# Nanobody substitutions against a DUF7229 domain-containing protein

The target is a DUF7229 domain-containing protein from Mycobacteriaceae: MSTNLITQITGLEPTYSVREAAVLLGRSYSWLDQRLRHGEFVQVDGTILQPLRSPGRYRYLTFRMVIDIAACCYRRRWYSFDQLNSVFHVLAVAAYRDAGDHGTPARDLLKQLSSRMAAIGCEDALSTAPPTVRK

Starting nanobody, numbered sequentially along its chain: QVQLQESGGGLVQAGGSLRLSCTYSGQIFFPLLSGWFRQAPGKERETVATIWGGDGTTQYADAVKGRFTISRDNAKDTVYLEMNSLKPEDTAVYYCASLDFLRGGPLSRNWGQGTQVTVSS

Predicted starting complex, target first:
């Protein structure tokens, strides 16, 4: 059972175990664990992203941290554009599912996701052929 | 399902202005990303402008920077494209598109059917 139970009860920002975060990111636990331990997620301000620790010594990541990891994976070319889009969709569903409620907390998470994806330049998520004129 | 309906297209002389509107029919929980695209005869469709739902960040094609403005009115579920200083090369069918989180959870990508903009010399 994950740290998200506490967050769901309190209405604060969702958190994820390293295993849960790996699923959201489309990666194995070992892939994410190794990169967290080796400080491979350098943030824009130059700091190294480090997971939080619970009193039971389990590591966990906030929703914002998972977004920041996804952004780093794209900057490092560990994600293709298609992989980033797939993670973007998963994170949007997670924001709605894991928020304390489906009002302001869910909207705030979606705002954070949208703002980070805008900074990356992921507007191509809209690129599809228009429907036929018969519609 | 969400449907998008464009309006505001038409015929205008070079140097003129038009305002395109794109209105949603459906229950939007959060508008993640909206945009305007255009396709001229014989050309591939191109992105004109986009606007993000989170912080309202906009992006524009180089050809329209300084002349076009994209905006969104969340109370009206409407995205606008204000087009000023229009040129004949702006002649195209204009399409709106959106990526939205719908009420009840599904993430939905939607396109309008297009509105013709014709700029005469």
């Amino acid at each position: 059972m994950s740290t998200n139970l506490i967050t769901q009860i309190t209405g604060l920002e969702p958190t994820y175990s390293v295993r849960e975060a790996a699923v959201l990111l489309g990666r194995s636990y070992s892939w994410l664990d190794q990169r967290l331990r080796h400080g491979e997620f350098v943030q824009v301000d130059g700091t190294i992203l480090q997971p939080l620790r619970s009193p039971g010594r389990y590591r966990y990541l906030t929703f914002r941290m998972v977004i920041d990891i996804a952004a780093c994976c794209y900057r490092r070319r560990w994600y293709s554009f298609d992989q980033l889009n797939s993670v973007f969709h998963v994170l949007a569903v997670a924001a709605y599912r894991d928020a304390g409620d489906h009002g302001t907390p869910a909207r705030d998470l979606l705002k954070q996701l949208s703002s980070r994806m805008a900074a990356i330049g992921c507007e191509d998520a809209l690129s599809t052929a228009p429907p036929t004129v018969r519609k | 399902q969400v449907q998008l309906q464009e309006s505001g297209g038409g015929l205008v002389q070079a140097g003129g202005s038009l305002r395109l509107s794109c209105t949603y029919s459906g229950q939007i929980f959060f508008p993640l990303l909206s945009g305007w695209f255009r396709q001229a005869p014989g050309k591939e469709r191109e992105t004109v402008a986009t606007i993000w739902g989170g912080d309202g960040t906009t992006q524009y094609a180089d050809a329209v920077k300084g002349r076009f403005t994209i905006s969104r009115d969340n109370a009206k579920d409407t995205v606008y494209l204000e087009m000023n200083s229009l040129k004949p090369e702006d002649t195209a069918v204009y399409y709106c598109a959106s990526l939205d989180f719908l009420r009840g959870g599904p993430l939905s990508r939607n396109w309008g059917q297009g509105t013709q903009v014709t700029v005469s010399s």

Nothing here is measured; structures and outcomes alike come from a structure prediction model.

1. T50S and W52S in CDR2, with F101W in CDR3, underperform the starting design in silico. Originally, binder T50 touches target E123, W52 spans target S114, M117, A118, C122 and E123, and F101 meets target A92, V93 and L110. The new design cannot be placed reliably. Losing the broad tryptophan surface may matter, but no substitution is isolated.

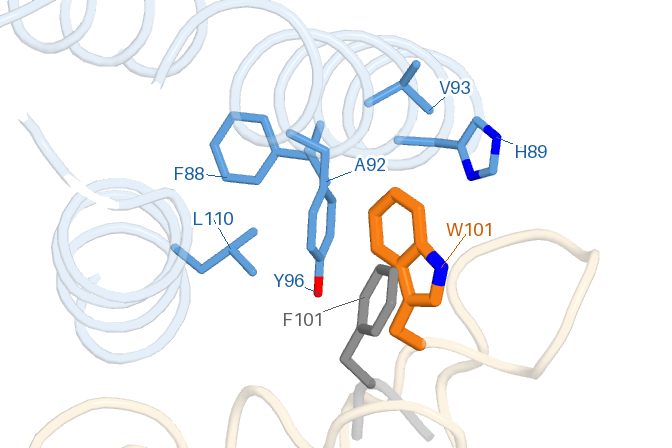
F101W, with the old side chain gray, the new one orange, and target F88, H89, A92, V93, Y96 and L110 blue. Throughout, dashed lines are the polar contacts of just the one model drawn; some don't hold up in repeat predictions, and the text doesn't count them.

2. With F29D and L32Y in CDR1 and F101Y in CDR3, predicted affinity falls sharply. In the incumbent, still the starting design, F29 lies against target Y96, H102, A106, R107 and L110, and binder L32 against target S114. No dependable pose emerges. Adding charge and polarity where two phenylalanines pack is one plausible cost.

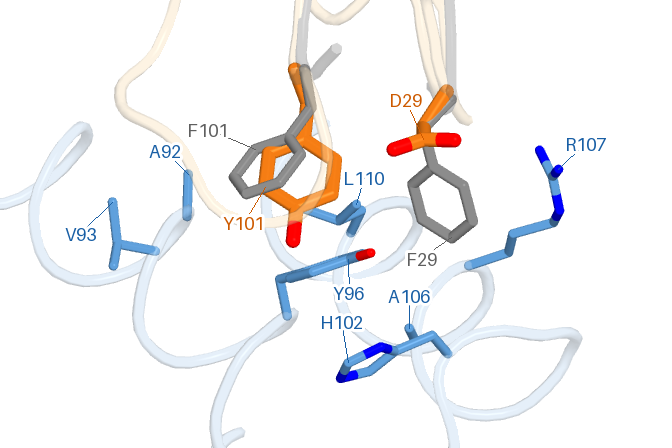
F101Y and F29D, overlaid on the earlier pose, with target A92, V93, Y96, R107 and L110.

3. The predicted effect of G35D in CDR1 and A97D in CDR3 is negative. Both original residues graze target L126, and the aspartates' contacts are uncertain. Two carboxylates probably make poor neighbors for a leucine.

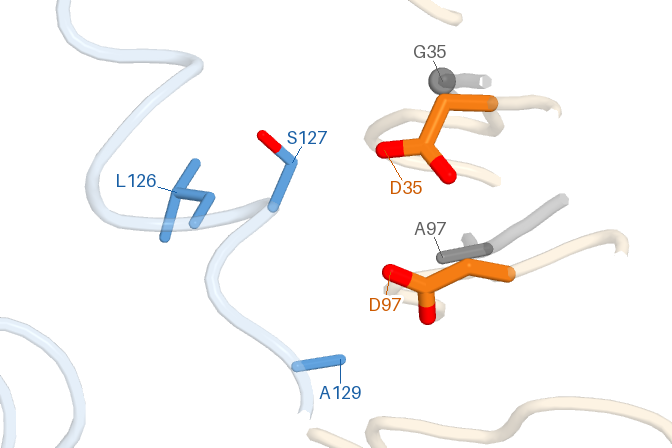
A97D and G35D with target L126, S127 and A129.

4. G104S alone, in CDR3, reduces predicted binding. The glycine only brushes target Y96, and the serine design has no reliable placement, so contacts do not explain the loss.

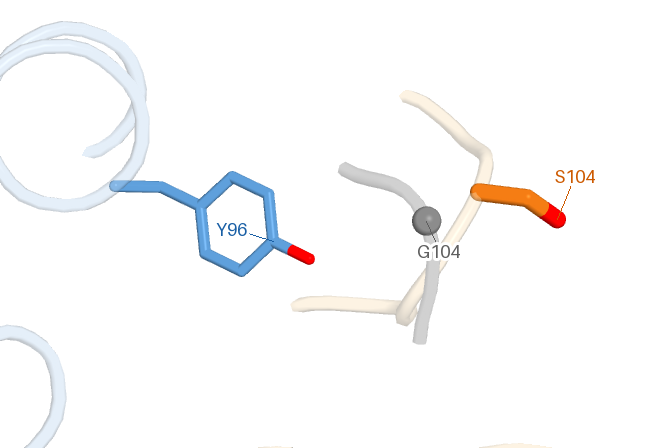
G104S, overlaid on the earlier pose, with target Y96.

5. A design with F30L in CDR1 and F101Y in CDR3 is much less likely to bind, by the model. Binder F30 rests on target L110 and K111, and binder F101 shares that leucine. The new arrangement is unresolved. Both designs containing F101Y fare badly, which casts suspicion on its hydroxyl without isolating it.

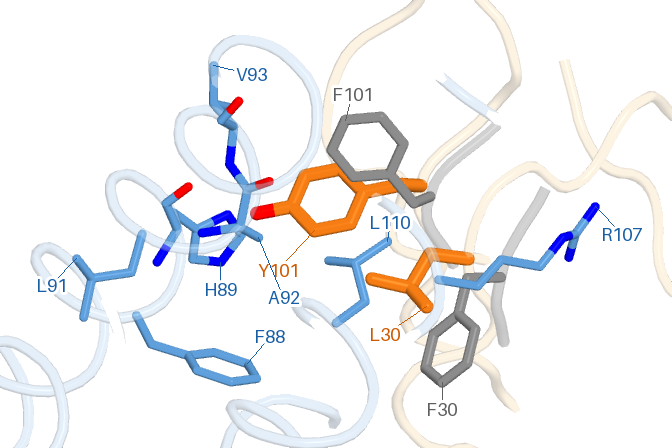
F101Y and F30L, overlaid on the earlier pose, with target F88, A92, V93, R107 and L110.

6. L33Y in CDR1 and D55Y in CDR2 lower predicted affinity. Binder L33 fits against target E123 and L126, while binder D55 skims target S115. The tyrosines may be too bulky, though there is no trustworthy pose to confirm this.

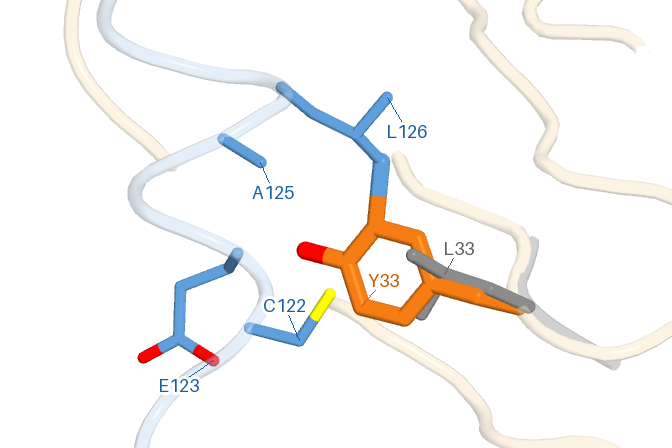
L33Y with target C122, E123, A125 and L126.

7. G53S in CDR2, with G104S and R109K in CDR3, underperforms in silico. Binder G53 lightly touches target S114, while binder R109 contacts target T128 and hydrogen-bonds to the backbone of target A125. The replacements cannot be located confidently. Lysine may lose that bond, but G104S is already unfavorable by itself in this background.

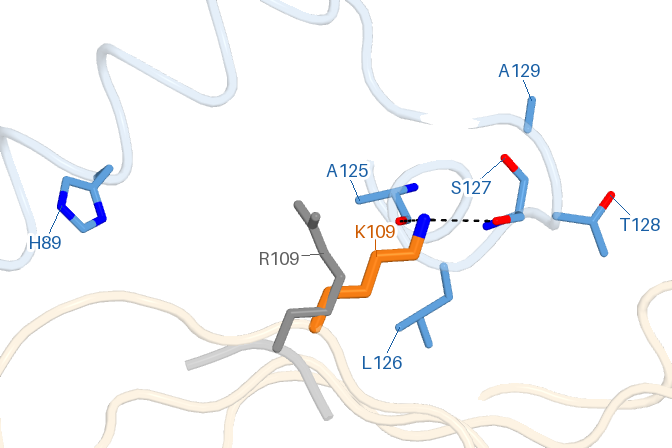
R109K with target H89, A125, L126, S127, T128 and A129.

8. F30Y alone, in CDR1, has a negative predicted effect. The phenylalanine's packing on target L110 and K111 gives way to an uncertain pose. Only a hydroxyl is added, suggesting that this patch prefers a nonpolar ring.

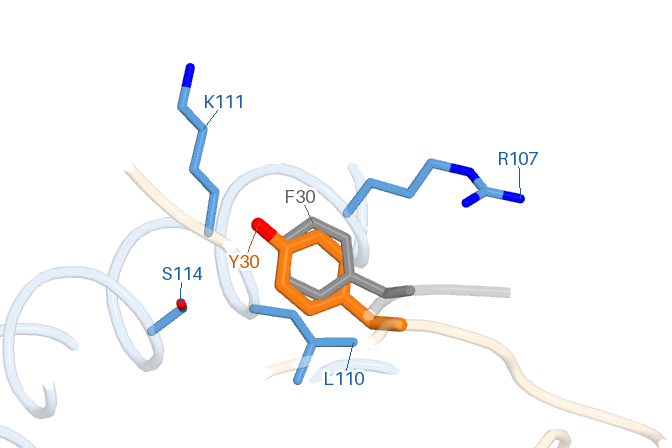
F30Y with target R107, L110, K111 and S114.

9. With Q59R in CDR2, predicted binding is improved. Glutamine hardly reaches target E123, whereas the longer, positive arginine forms a salt bridge with it and hydrogen-bonds to the backbone of target A118. Binder W52 also gains a hydrogen bond to that glutamate. These polar links plausibly explain the gain, and this design becomes the incumbent.

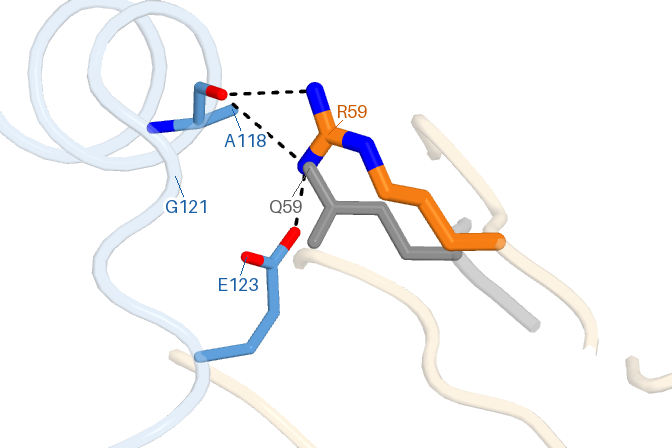
Q59R with target A118, G121 and E123.

10. F30M and L32I in CDR1, with W52M in CDR2, greatly underperform the incumbent in silico. Binder W52 covers target M117, A118, C122 and E123, and methionine can reproduce neither its flat face nor its hydrogen-bond donor. The design finds no convincing pose, perhaps because two interface rings disappear together.

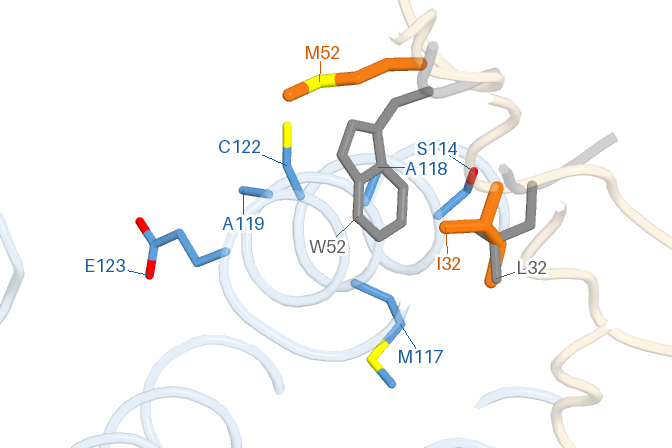
W52M and L32I with target S114, M117, A118, C122 and E123.

11. G54D and D55G in CDR2, with L102G in CDR3, strongly reduce predicted binding. The backbone of binder G54 hydrogen-bonds to target S114, while binder D55 makes only glancing contact and L102 none that persists. The new contacts are undetermined. Moving glycines around could alter loop shape, but the cause remains open.

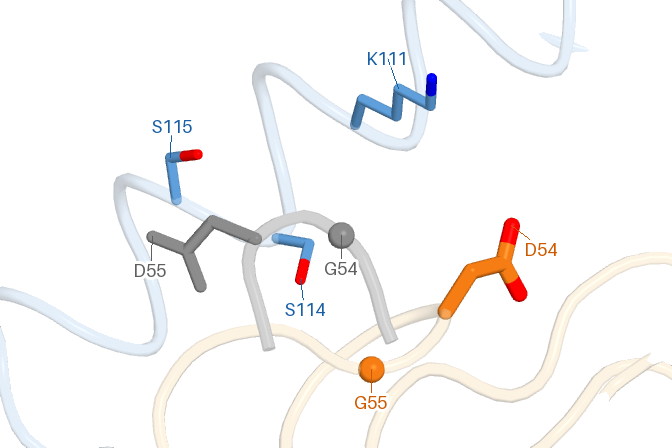
G54D and D55G, overlaid on the earlier pose, with target K111, S114 and S115.

12. T57I in CDR2 and P106R in CDR3 raise predicted affinity. Like the threonine, I57 sits against target A118, a methyl side chain that may suit it better. Neither residue at binder position 106 touches the target consistently. Binder D55 gains a hydrogen bond to target S115, and R109 regains its bond to target A125, while framework W111 loses contact with target P130. Credit cannot be divided, and both substitutions join the incumbent.

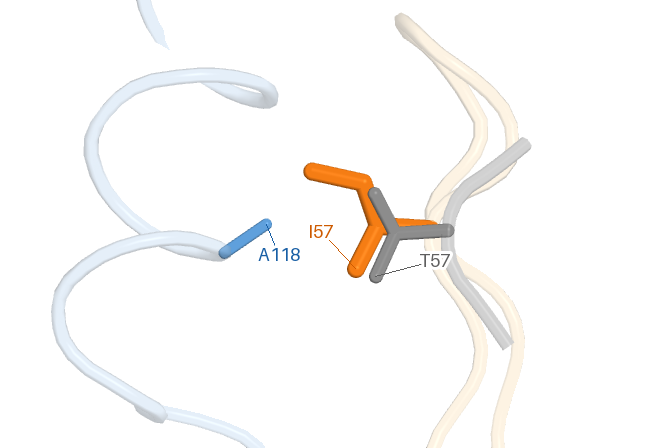
T57I with target A118.

13. For G54D in CDR2, with G104S and G105Y in CDR3, the predicted effect is strongly positive. The pose shifts. Where G105 only brushes target Y96, Y105 lies across target H89, A92 and Y96, with a backbone hydrogen bond to the histidine, which S104 grazes. Binder D54 keeps the backbone bond to target S114 and adds contact with S115. Binder G53 also bonds to that same S114, while F29 leaves target Y96, H102 and A106. The tyrosine's packing is an attractive explanation, though not isolated here. All three are carried forward, including two seen in underperforming designs, so context appears to matter.

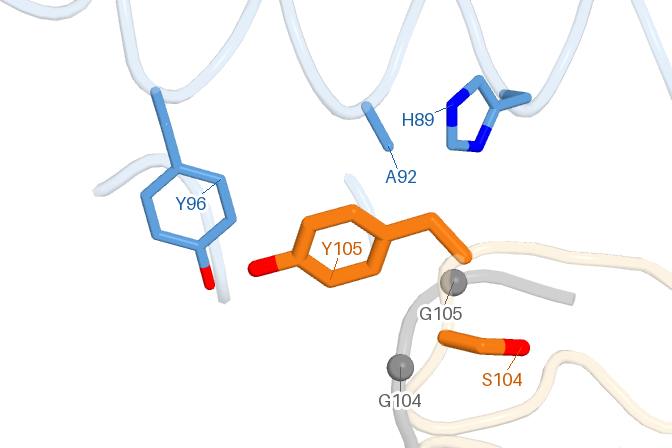
G105Y and G104S, with the old binder overlaid on the new pose, beside target H89, A92 and Y96.

14. L33W and S34D in CDR1 make the design far less likely to bind, by the model. W33 keeps the leucine's contact with target L126 but loses E123, and D34 loses the serine's faint touch on target L126. Framework F37 also parts from that leucine. Extra bulk and charge probably disturb a snug hydrophobic fit.

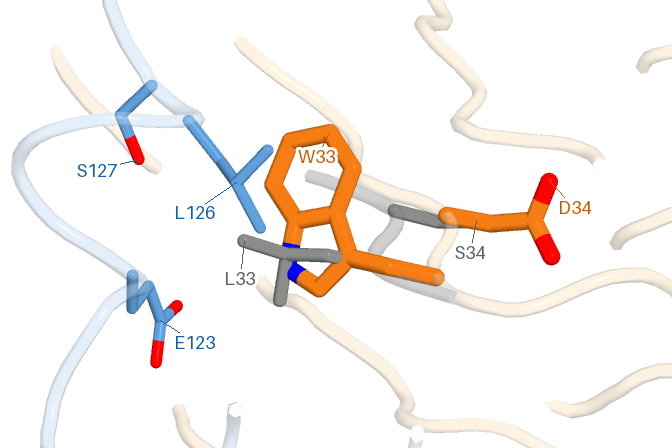
L33W and S34D with target E123, L126 and S127.

15. With F30M, W52I and L99W, one in each CDR, predicted affinity falls steeply. Binder L99 touches target F81 and L126; in a shifted pose, W99 reaches a wider patch including target Y74, F81, L84 and M117. However, I52 retains only target A118, M30 loses target R107, and binder L33 leaves target E123 and L126. The new surface apparently fails to compensate for the established packing.

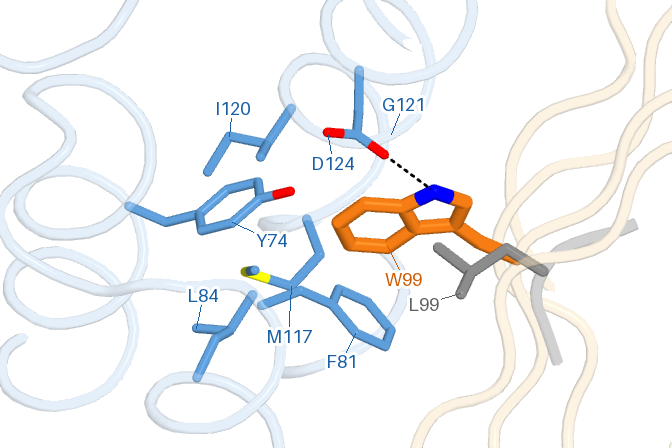
L99W with target Y74, F81, L84, M117, I120, G121 and D124.

16. F30Y in CDR1 and the reversion Y105G in CDR3 underperform by a wide margin in silico. G105 keeps the backbone bond to target H89 but has no ring to cover H89, A92 and Y96, and Y30 loses target R107. This fits a role for the Y105 side chain, although F30Y is itself unfavorable in the starting background.

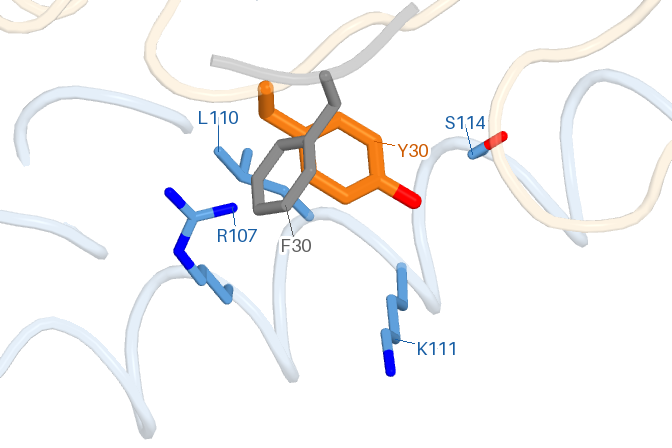
F30Y with target R107, L110, K111 and S114.

17. L32Y and S34M in CDR1 leave predicted binding greatly reduced. Y32 still meets target L113 and S114, but trades the leucine's backbone bond to S114 for a bond to the backbone of target L110. M34, like serine, scarcely touches target L126. Binder G53 and D54 also lose their bonds to target S114, suggesting that larger side chains disrupt this network.

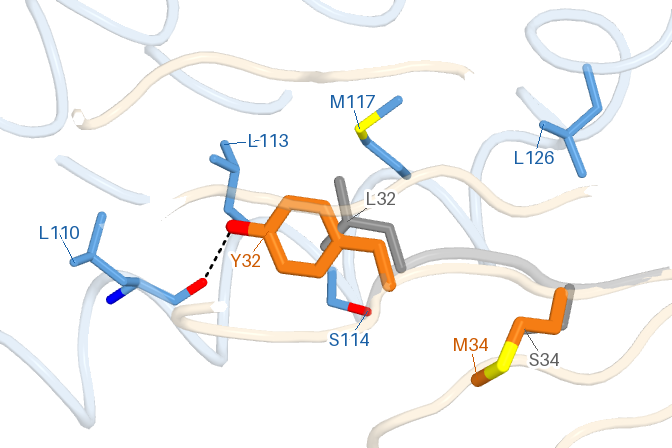
L32Y and S34M with target L110, L113, S114, M117 and L126.

18. With R59Y in CDR2, predicted binding is essentially unchanged, and the incumbent stays. The salt bridge to target E123 disappears, and tyrosine makes no lasting contact in its place. Contacts do not explain this tolerance; the bridge may matter less once the interface has grown elsewhere.

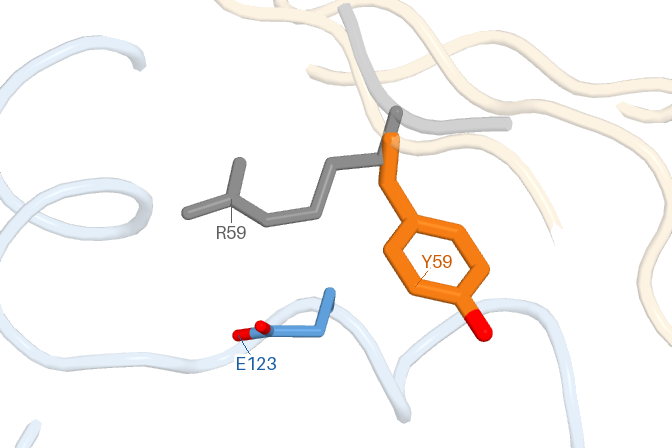
R59Y with target E123.

The best overall is design 13, which carries G54D, T57I, Q59R, G104S, G105Y and P106R. It far outperforms the start in silico, and its interface is confidently predicted.

Final sequence: QVQLQESGGGLVQAGGSLRLSCTYSGQIFFPLLSGWFRQAPGKERETVATIWGDDGITRYADAVKGRFTISRDNAKDTVYLEMNSLKPEDTAVYYCASLDFLRSYRLSRNWGQGTQVTVSS

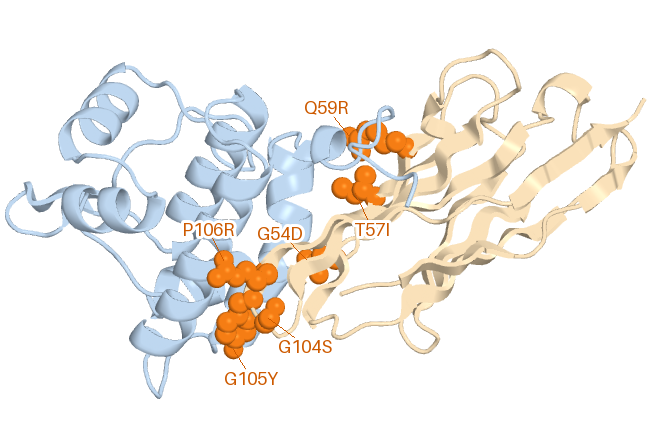
The whole final complex, with the target pale blue, the binder pale orange and side chains that differ from the start as orange spheres.

The predictions favor aromatic side chains along the target's helices: binder F30 on target R107, L110 and K111; W52 on target M117 and its neighbors; F101 on target F88, A92 and L113; and Y105 on target H89, A92 and Y96. They also favor a nonpolar surround for target L126, supplied by binder L33, F37, A97 and L99, and backbone hydrogen bonds from binder positions 32, 53 and 54 to target S114. Binder L107 adds hydrophobic contact near target F81, and R109 bonds to the backbone of target A125. Arginine at binder position 59 helps early, but tyrosine serves about as well later.

The model disfavors a hydroxyl on binder F30. On the weaker evidence of combined substitutions, it also disfavors shrinking W52, replacing F101, removing the Y105 ring, enlarging L32 or L33, and placing acidic side chains beside target L126.